Q: The target is the SseB protein N-terminal domain-containing protein from the Terrabacteria group: MSGTDLLDQLFTTSARTDADVVALVSGVVGRPIRRQCWVLFLDERAVPVPFLLPVSDLPLLPDEHVEDFATLVAEVCVDNAAAEVVLAWERPGETQLFPVDWEWIDACACAFAERAVRLRGQVVVNATGASMVELHDAEELGPMLR

The starting design is a 90-residue minibinder: NNGPLPAYGRLPVVQVLNKNPESFSKEGRKKIRKILKQFLKVLEEAKKEGLSKEEFKKRFEKALKEAGLDVDVDLSEEYKKRFEELEKRN

Co-folded model of the target and the binder:
């Protein structure tokens, strides 16, 4: 199956479970090659809206532009009747999330919630593969990442 | 006769959207939303008419220009490489 066929299949199939979401993100990102964030939009049947929004050149730590980013995501959801959003963090050459990544993960979760954007989940794609990020107390996860 | 729509036609929209922090300003968000609207419109036409990859690209470039959006829709080397990797996976 060619990469074109895989993407067509992924974008016509419901991503209902966490495993489905991880598979969708893995298919879209592939082997990580640059540091960026991907935004995927799912309709009410959890079928992806057929476009991608990778975002690169984000600052190392979240700043006030998080609010404008979240506003864009909310506006795109309304424009396209998207019920849910998936964020994917592309991290080439890494094996774990760092404290700065958790800052972004938390900031996006908060900013999306403030705008009633339903965040289906956040996925990290790094040297070990693609996995769902569990939103935990940042204090507990910070020590583990040291 | 409908050929499959090329996957990287979906990916190029993204490079345009992510150039600097100004991309998320009120004016930047308007531009991004216009690009996405034109992309989806042309995508629907391409599926209905069975456009080739080259025909889709030309139609989309024309739609952006007519909407006052003079942007480059060619894949960057990065996304071209990523698309080629996806092709190799199966």
């Amino acid at each position: 199956m060619s990469g074109t066929d895989l993407l067509d299949q992924l974008f016509t199939t419901s991503a209902r479970t966490d495993a489905d979401v991880v598979a969708l993100v893995s298919g879209v990102v592939g082997r990580p090659i640059r540091r960026q964030c991907w935004v995927l939009f799912l309709d009410e049947r959890a079928v992806p809206v057929p476009f991608l929004l990778p975002v690169s050149d984000l600052p190392l730590l979240p700043d006030e532009h998080v609010e404008d980013f979240a506003t864009l995501v909310a506006e795109v959801c309304v424009d396209n009747a998207a019920a849910e959003v998936v964020l994917a963090w592309e991290r080439p050459g890494e094996t774990q999330l760092f404290p700065v990544d958790w800052e972004w993960i938390d900031a996006c979760a908060c900013a999306f919630a403030e705008r009633a954007v339903r965040l289906r989940g956040q996925v990290v794609v790094n040297a070990t593969g693609a996995s769902m990020v569990e939103l935990h107390d940042a204090e507990e996860l910070g020590p583990m990442l040291r | 006769n409908n050929g499959p729509l090329p996957a990287y036609g979906r990916l190029p929209v993204v490079q345009v959207l992510n150039k600097n922090p100004e991309s998320f300003s009120k004016e930047g968000r308007k531009k991004i939303r216009k690009i996405l609207k034109q992309f989806l419109k042309v995508l629907e036409e391409a599926k209905k008419e069975g456009l080739s990859k080259e025909e889709f690209k030309k139609r989309f470039e024309k739609a952006l220009k007519e909407a006052g959006l003079d942007v480059d829709v060619d894949l960057s080397e990065e996304y071209k490489k990523r698309f080629e990797e996806l092709e190799k996976r199966n």

Where do they meet?

A: The binder's early loops lie along the target's strand around Leu52. Its first helix covers the target's Phe51, Leu72 and Val76, beside acidic Glu75 and Asp79, and its third helix reaches the target's Ile33 and Trp38. All structures and effects on binding here are a prediction model's presumably reasonable guesses, not measurements.

Q: What do V14I and P21Q do in the first trial?

A: Predicted affinity is about the same, so the start remains the best design so far. In the binder's loops, Val14 rests against the target's Leu53, whereas isoleucine only grazes that strand. Position 21 trades the target's His65 for Pro59.

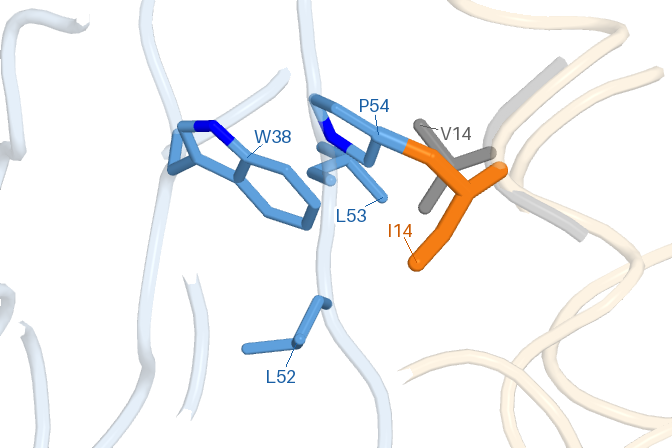
V14I is shown with the old side chain gray, the new one orange, and target residues Trp38, Leu52, Leu53 and Pro54 blue. Here and below, any dashes link polar atoms that lie close in one sampled model; only those that persist from model to model count as bonds in the text.

Q: What about R10F, Y79L, R82W and R89T?

A: Predicted binding hardly changes, and none is kept. The binder shifts, and its third helix loses Tyr79's hydrogen bond to the target's Gln36, along with salt bridges to the target's Glu90, Arg34 and Arg31. Positions 10 and 89 make little contact either way. The contacts don't explain why these losses cost so little.

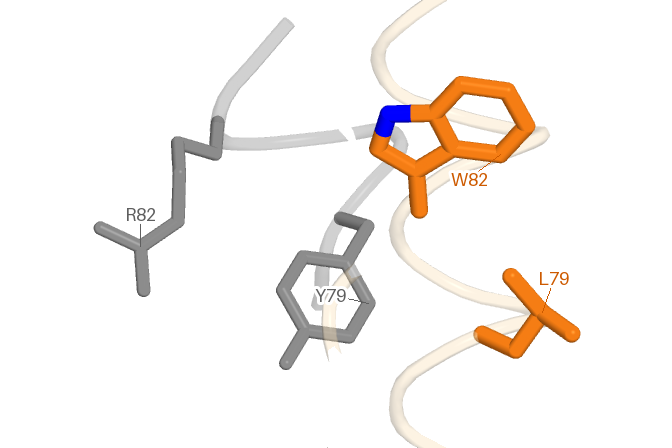
R82W and Y79L are shown with the old binder laid onto the new pose.

Q: And L11Y with K19I?

A: Predicted affinity increases, making this the best design so far. The binder's Lys19 only brushes the target's Asp57, but Ile19 lies against the target's Leu53, Pro54 and Val55 and forms a backbone hydrogen bond with its Ser56. A branched hydrophobic side chain plausibly suits this nonpolar stretch. Position 11, like 19 in a loop, loses its hold on the target's Leu52. Neither change is tested alone.

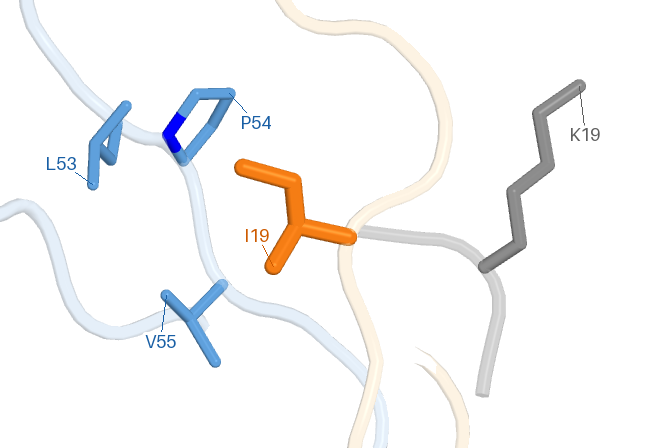
K19I is overlaid on the new pose beside target residues Leu53, Pro54 and Val55.

Q: How do P12M, K81L, L86N and E87I fare?

A: They leave the design level by the score and are dropped. The binder's Met12 gives up the loop proline's contacts with the target's Phe11 and Leu52. In the third helix, Leu81 makes no lasting contact, while Asn86 hydrogen bonds to the target's Gly27 backbone and Ile87 meets its Gly3 and Thr4. Gains and losses may cancel.

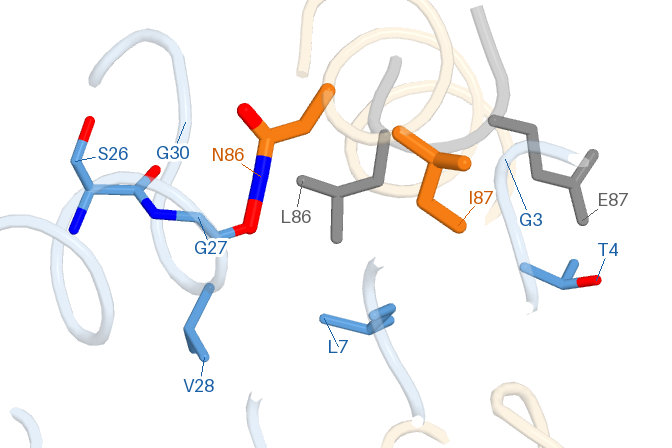
L86N and E87I appear with target residues including Gly3, Thr4, Leu7 and Gly27.

Q: What do F24W and L36E do?

A: Predicted binding is far weaker, and neither is kept. In the binder's first helix, Leu36 sits against the target's Phe51, Leu53 and Val76. Glu36 hydrogen bonds to the target's Asn80 but brings a charge to that nonpolar patch, close to the target's like-charged Asp79, which is probably unfavorable. The binder shifts, and its loop residue Trp24 keeps most of phenylalanine's partners but loses the target's Leu72. Either change could contribute.

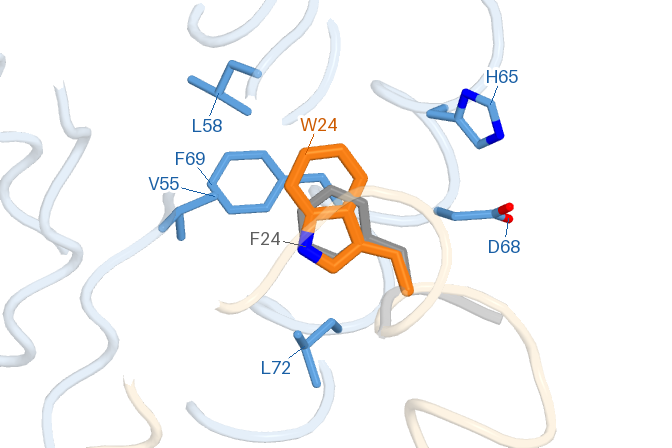
F24W is shown among target residues Val55, Leu58, His65, Asp68, Phe69 and Leu72.

Q: What happens with Y8S and N90Q?

A: Predicted binding is similar to that of the best design so far, and neither is kept. Both sit in loops near the binder's ends. Ser8 gains only a faint contact with the target's Asp8, while Gln90 loses asparagine's hydrogen bond to the target's Gly3 backbone.

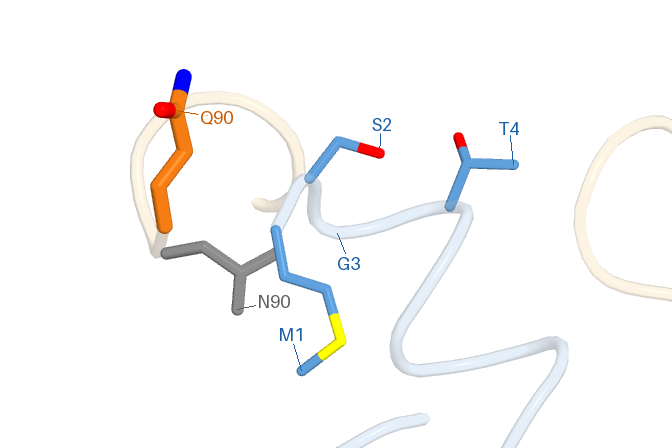
N90Q appears beside target residues Met1, Ser2, Gly3 and Thr4.

Q: What about Y11I and V13W?

A: Predicted affinity holds steady, so the pair is set aside. The binder shifts, and the backbone of its Ile11 hydrogen bonds to the target's Asp8. In the same binder loop, Val13's contact with the target's Leu52 gives way to tryptophan's glancing one with Pro50, so the larger ring finds little to cover.

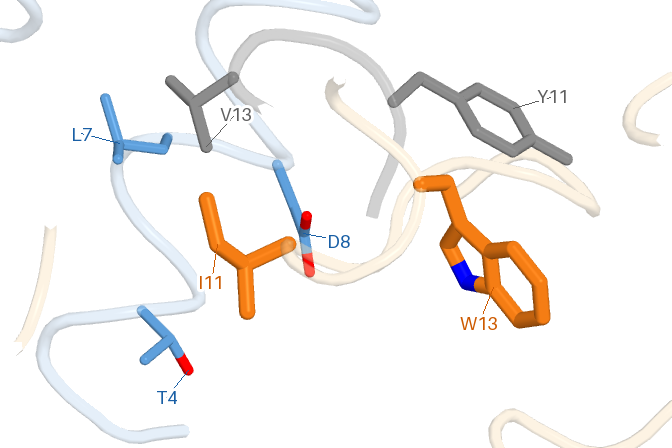
Y11I and V13W are overlaid on the new pose near target residues Thr4, Leu7 and Asp8.

Q: And Y8F, P12R, E78L and E87V?

A: The design is comparable by the score, and these are not retained. As the binder moves, its Arg12 loses proline's contacts with the target's Phe11 and Leu52, and Leu78 cannot keep the third helix's salt bridge to the target's Arg34. Binder positions 8 and 87 have no stable contact before or after. The contacts alone don't account for the tie.

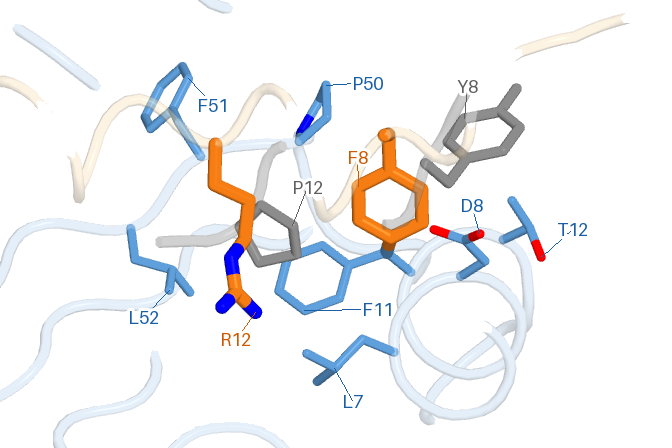
P12R and Y8F are shown near target residues including Leu7, Phe11, Pro50 and Leu52.

Q: What do Q15F and R33A do?

A: Predicted binding is stronger, and both join the best design so far. The binder's strand residue Gln15 has no consistent partner, but in the shifted pose Phe15 lies against the target's Phe51 and forms backbone hydrogen bonds with its Pro50 and Leu52. In the first helix, Ala33 gives up arginine's salt bridges to the target's Glu75 and Asp79. Strand pairing and aromatic contact may outweigh that loss, although the trial doesn't separate the two changes.

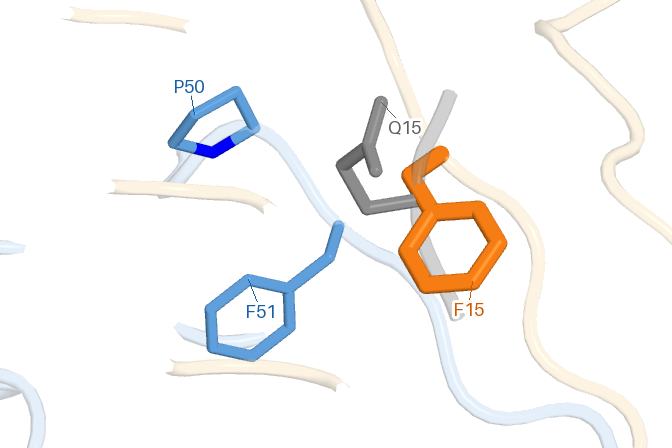
Q15F is overlaid on the new pose beside target residues Pro50 and Phe51.

Q: How about F39V with L40Y?

A: Predicted affinity decreases, so both are discarded. In the binder's first helix, Phe39 covers the target's Pro50 and Phe51, which the shorter valine no longer reliably reaches. Tyr40 keeps leucine's target partners, Pro50, Phe51 and Asn80. Losing the ring at 39 is a plausible cause, but the bulkier tyrosine could contribute.

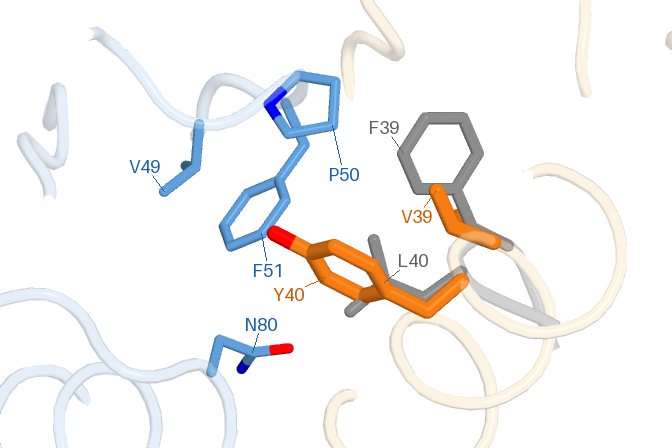
L40Y and F39V appear with target residues Val49, Pro50, Phe51 and Asn80.

Q: What comes of V13I, K53T, K80I and E87K?

A: There is no real change in predicted binding, and none carries forward. The binder's Lys80 has a salt bridge to the target's Glu90 and a hydrogen bond to its Val29 backbone. With the binder repositioned, Ile80 instead meets the target's Gly3 and Leu7, and Lys87 meets its Gly30 and Arg31, perhaps an even exchange for the third helix. Binder positions 13 and 53 stay peripheral.

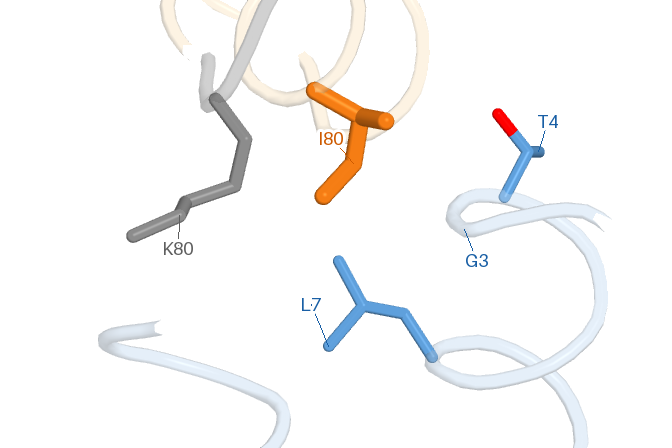
K80I is overlaid on the new pose near target residues Gly3, Thr4 and Leu7.

Q: And I32L with Y79F?

A: Predicted affinity is essentially unchanged, and neither is adopted. In the binder's first helix, Leu32 keeps the target's Leu72 and adds its Leu53. Phe79 lacks the hydroxyl for tyrosine's hydrogen bond to the target's Gln36, but settles among the target's Leu7, Val28, Trp38 and Leu52, which may compensate.

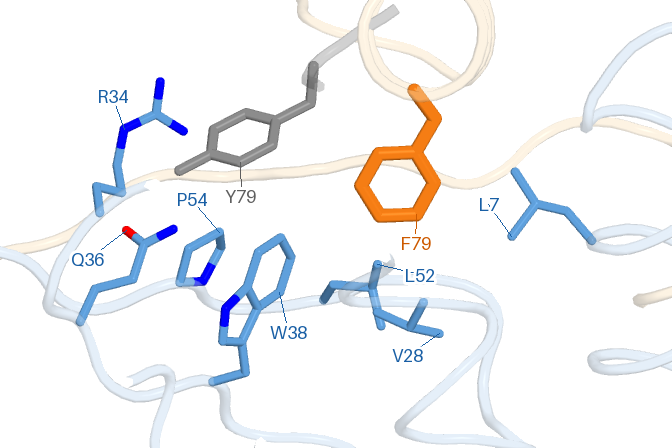
Y79F is shown among target residues including Leu7, Val28, Gln36 and Trp38.

Q: What if I32L comes with K80Y?

A: This ties by the score and is not kept. The binder's Leu32 again adds the target's Leu53, while Tyr80 exchanges lysine's polar bonds for contact with the target's Gly3, Thr4 and Leu7.

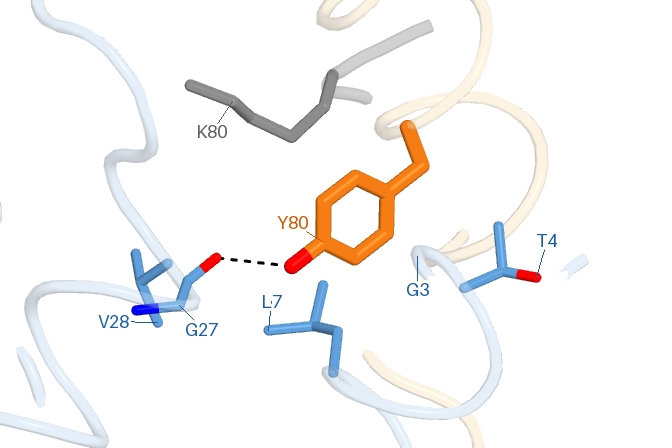
K80Y is overlaid on the new pose near target residues including Gly3, Thr4 and Leu7.

Q: And N20Y with Y79F?

A: Predicted binding stays about level, so both are left behind. The binder's loop residue Tyr20 makes closer contact with the target's Ser56 and Asp57, but neighboring Ile19 loses a hydrogen bond to that serine. The binder shifts, and this time its Phe79 finds no steady partner.

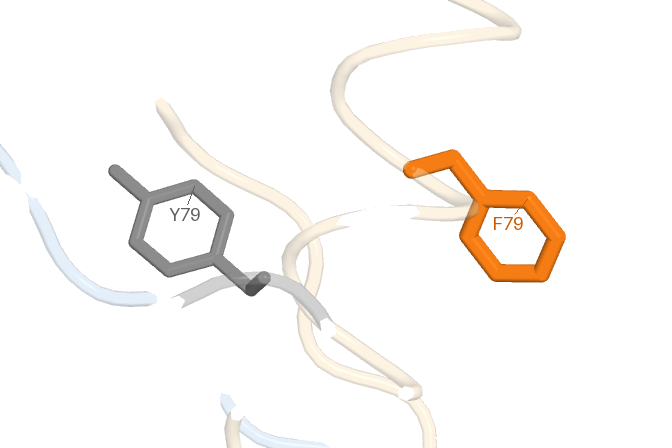
Y79F is shown with the old binder laid onto the new pose.

Q: What do F24L and A33H do?

A: Predicted affinity scarcely moves, and neither is retained. The binder's smaller Leu24 keeps the target's His65 and Phe69 but loses its Val55, Leu58, Asp68 and Leu72. The binder's His33 reaches farther than alanine and hydrogen bonds to the target's Glu75, possibly offsetting that loss.

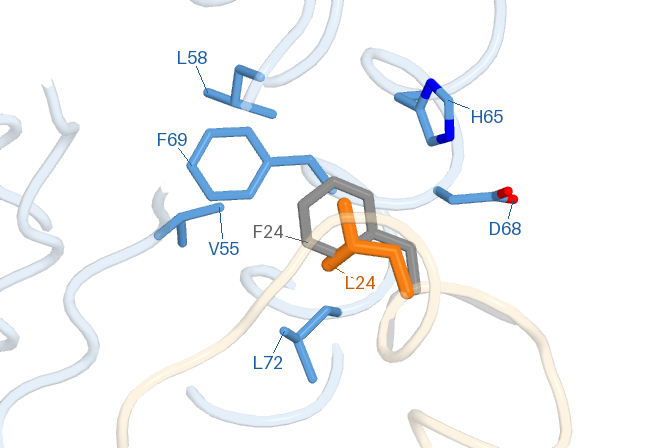
F24L appears among target residues including Val55, His65, Phe69 and Leu72.

Q: How about A33K and K80Y?

A: The result is equivalent by the score, and the pair is dropped. The binder's Lys33 forms a salt bridge with the target's Glu75, while Tyr80 loses the one to its Glu90 and instead meets the target's Leu7 and Val28 backbone.

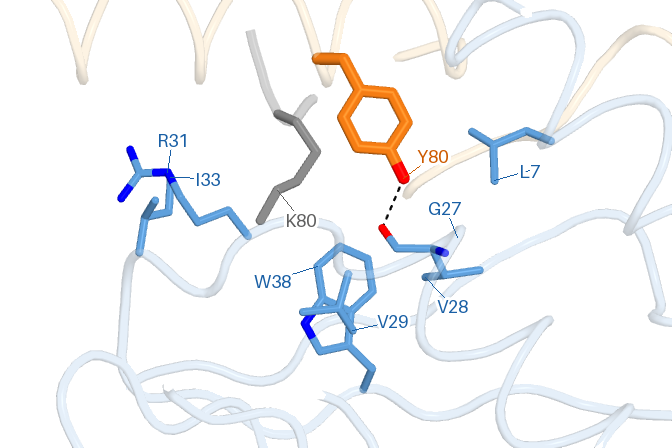
K80Y is shown near target residues including Leu7, Val28, Val29 and Trp38.

Q: What about Y11L, L40R, S76G and Y79I?

A: This design is superior by the score, and all four are kept. The binder's Ile79 trades tyrosine's hydrogen bond to the target's Gln36 for a place among its Leu7, Val28 and Trp38, a patch that should suit a nonpolar side chain. The binder's Arg40 leaves the target's Pro50 and Phe51 but hydrogen bonds to its Asn80. Binder loop residues Leu11, now back to its starting identity, and Gly76 make little contact. No single change can take the credit.

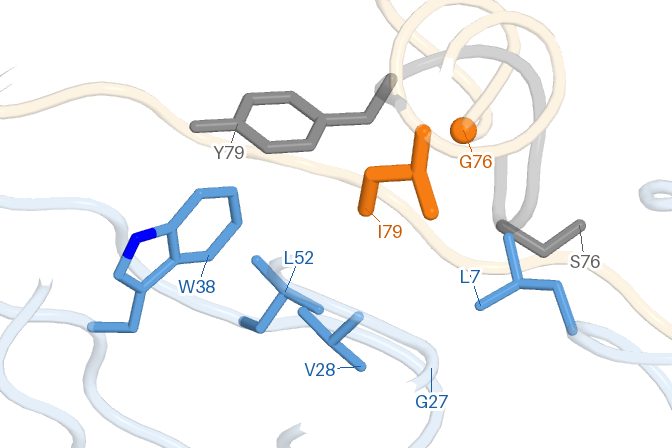
Y79I and S76G are overlaid on the new pose near target residues including Leu7, Val28 and Trp38.

Q: Which design is best overall?

A: The one carrying Q15F, K19I, R33A, L40R, S76G and Y79I, whose predicted binding is far stronger than the start's: NNGPLPAYGRLPVVFVLNINPESFSKEGRKKIAKILKQFRKVLEEAKKEGLSKEEFKKRFEKALKEAGLDVDVDLGEEIKKRFEELEKRN

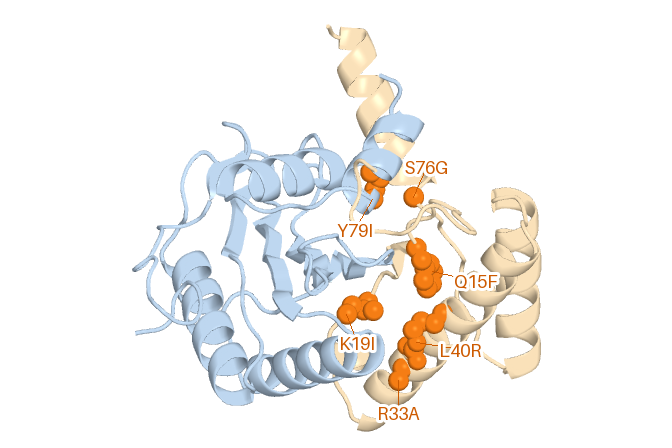
The whole complex shows the target in pale blue and the binder in pale orange, with side chains that differ from the start as orange spheres.

Q: What does this target want from a binder?

A: The predictions favor backbone pairing along the target's Pro50 to Ser56, with an aromatic side chain at binder position 15 and a branched hydrophobic one at 19. They favor nonpolar residues at binder positions 24, 32, 36, 39 and 79, with Arg29 and Arg40 meeting the target's Glu75 and Asn80. Extra salt bridges bring no consistent predicted gain. The combinations to avoid are an acid at 36 with tryptophan at 24, and a small residue at 39 with tyrosine at 40.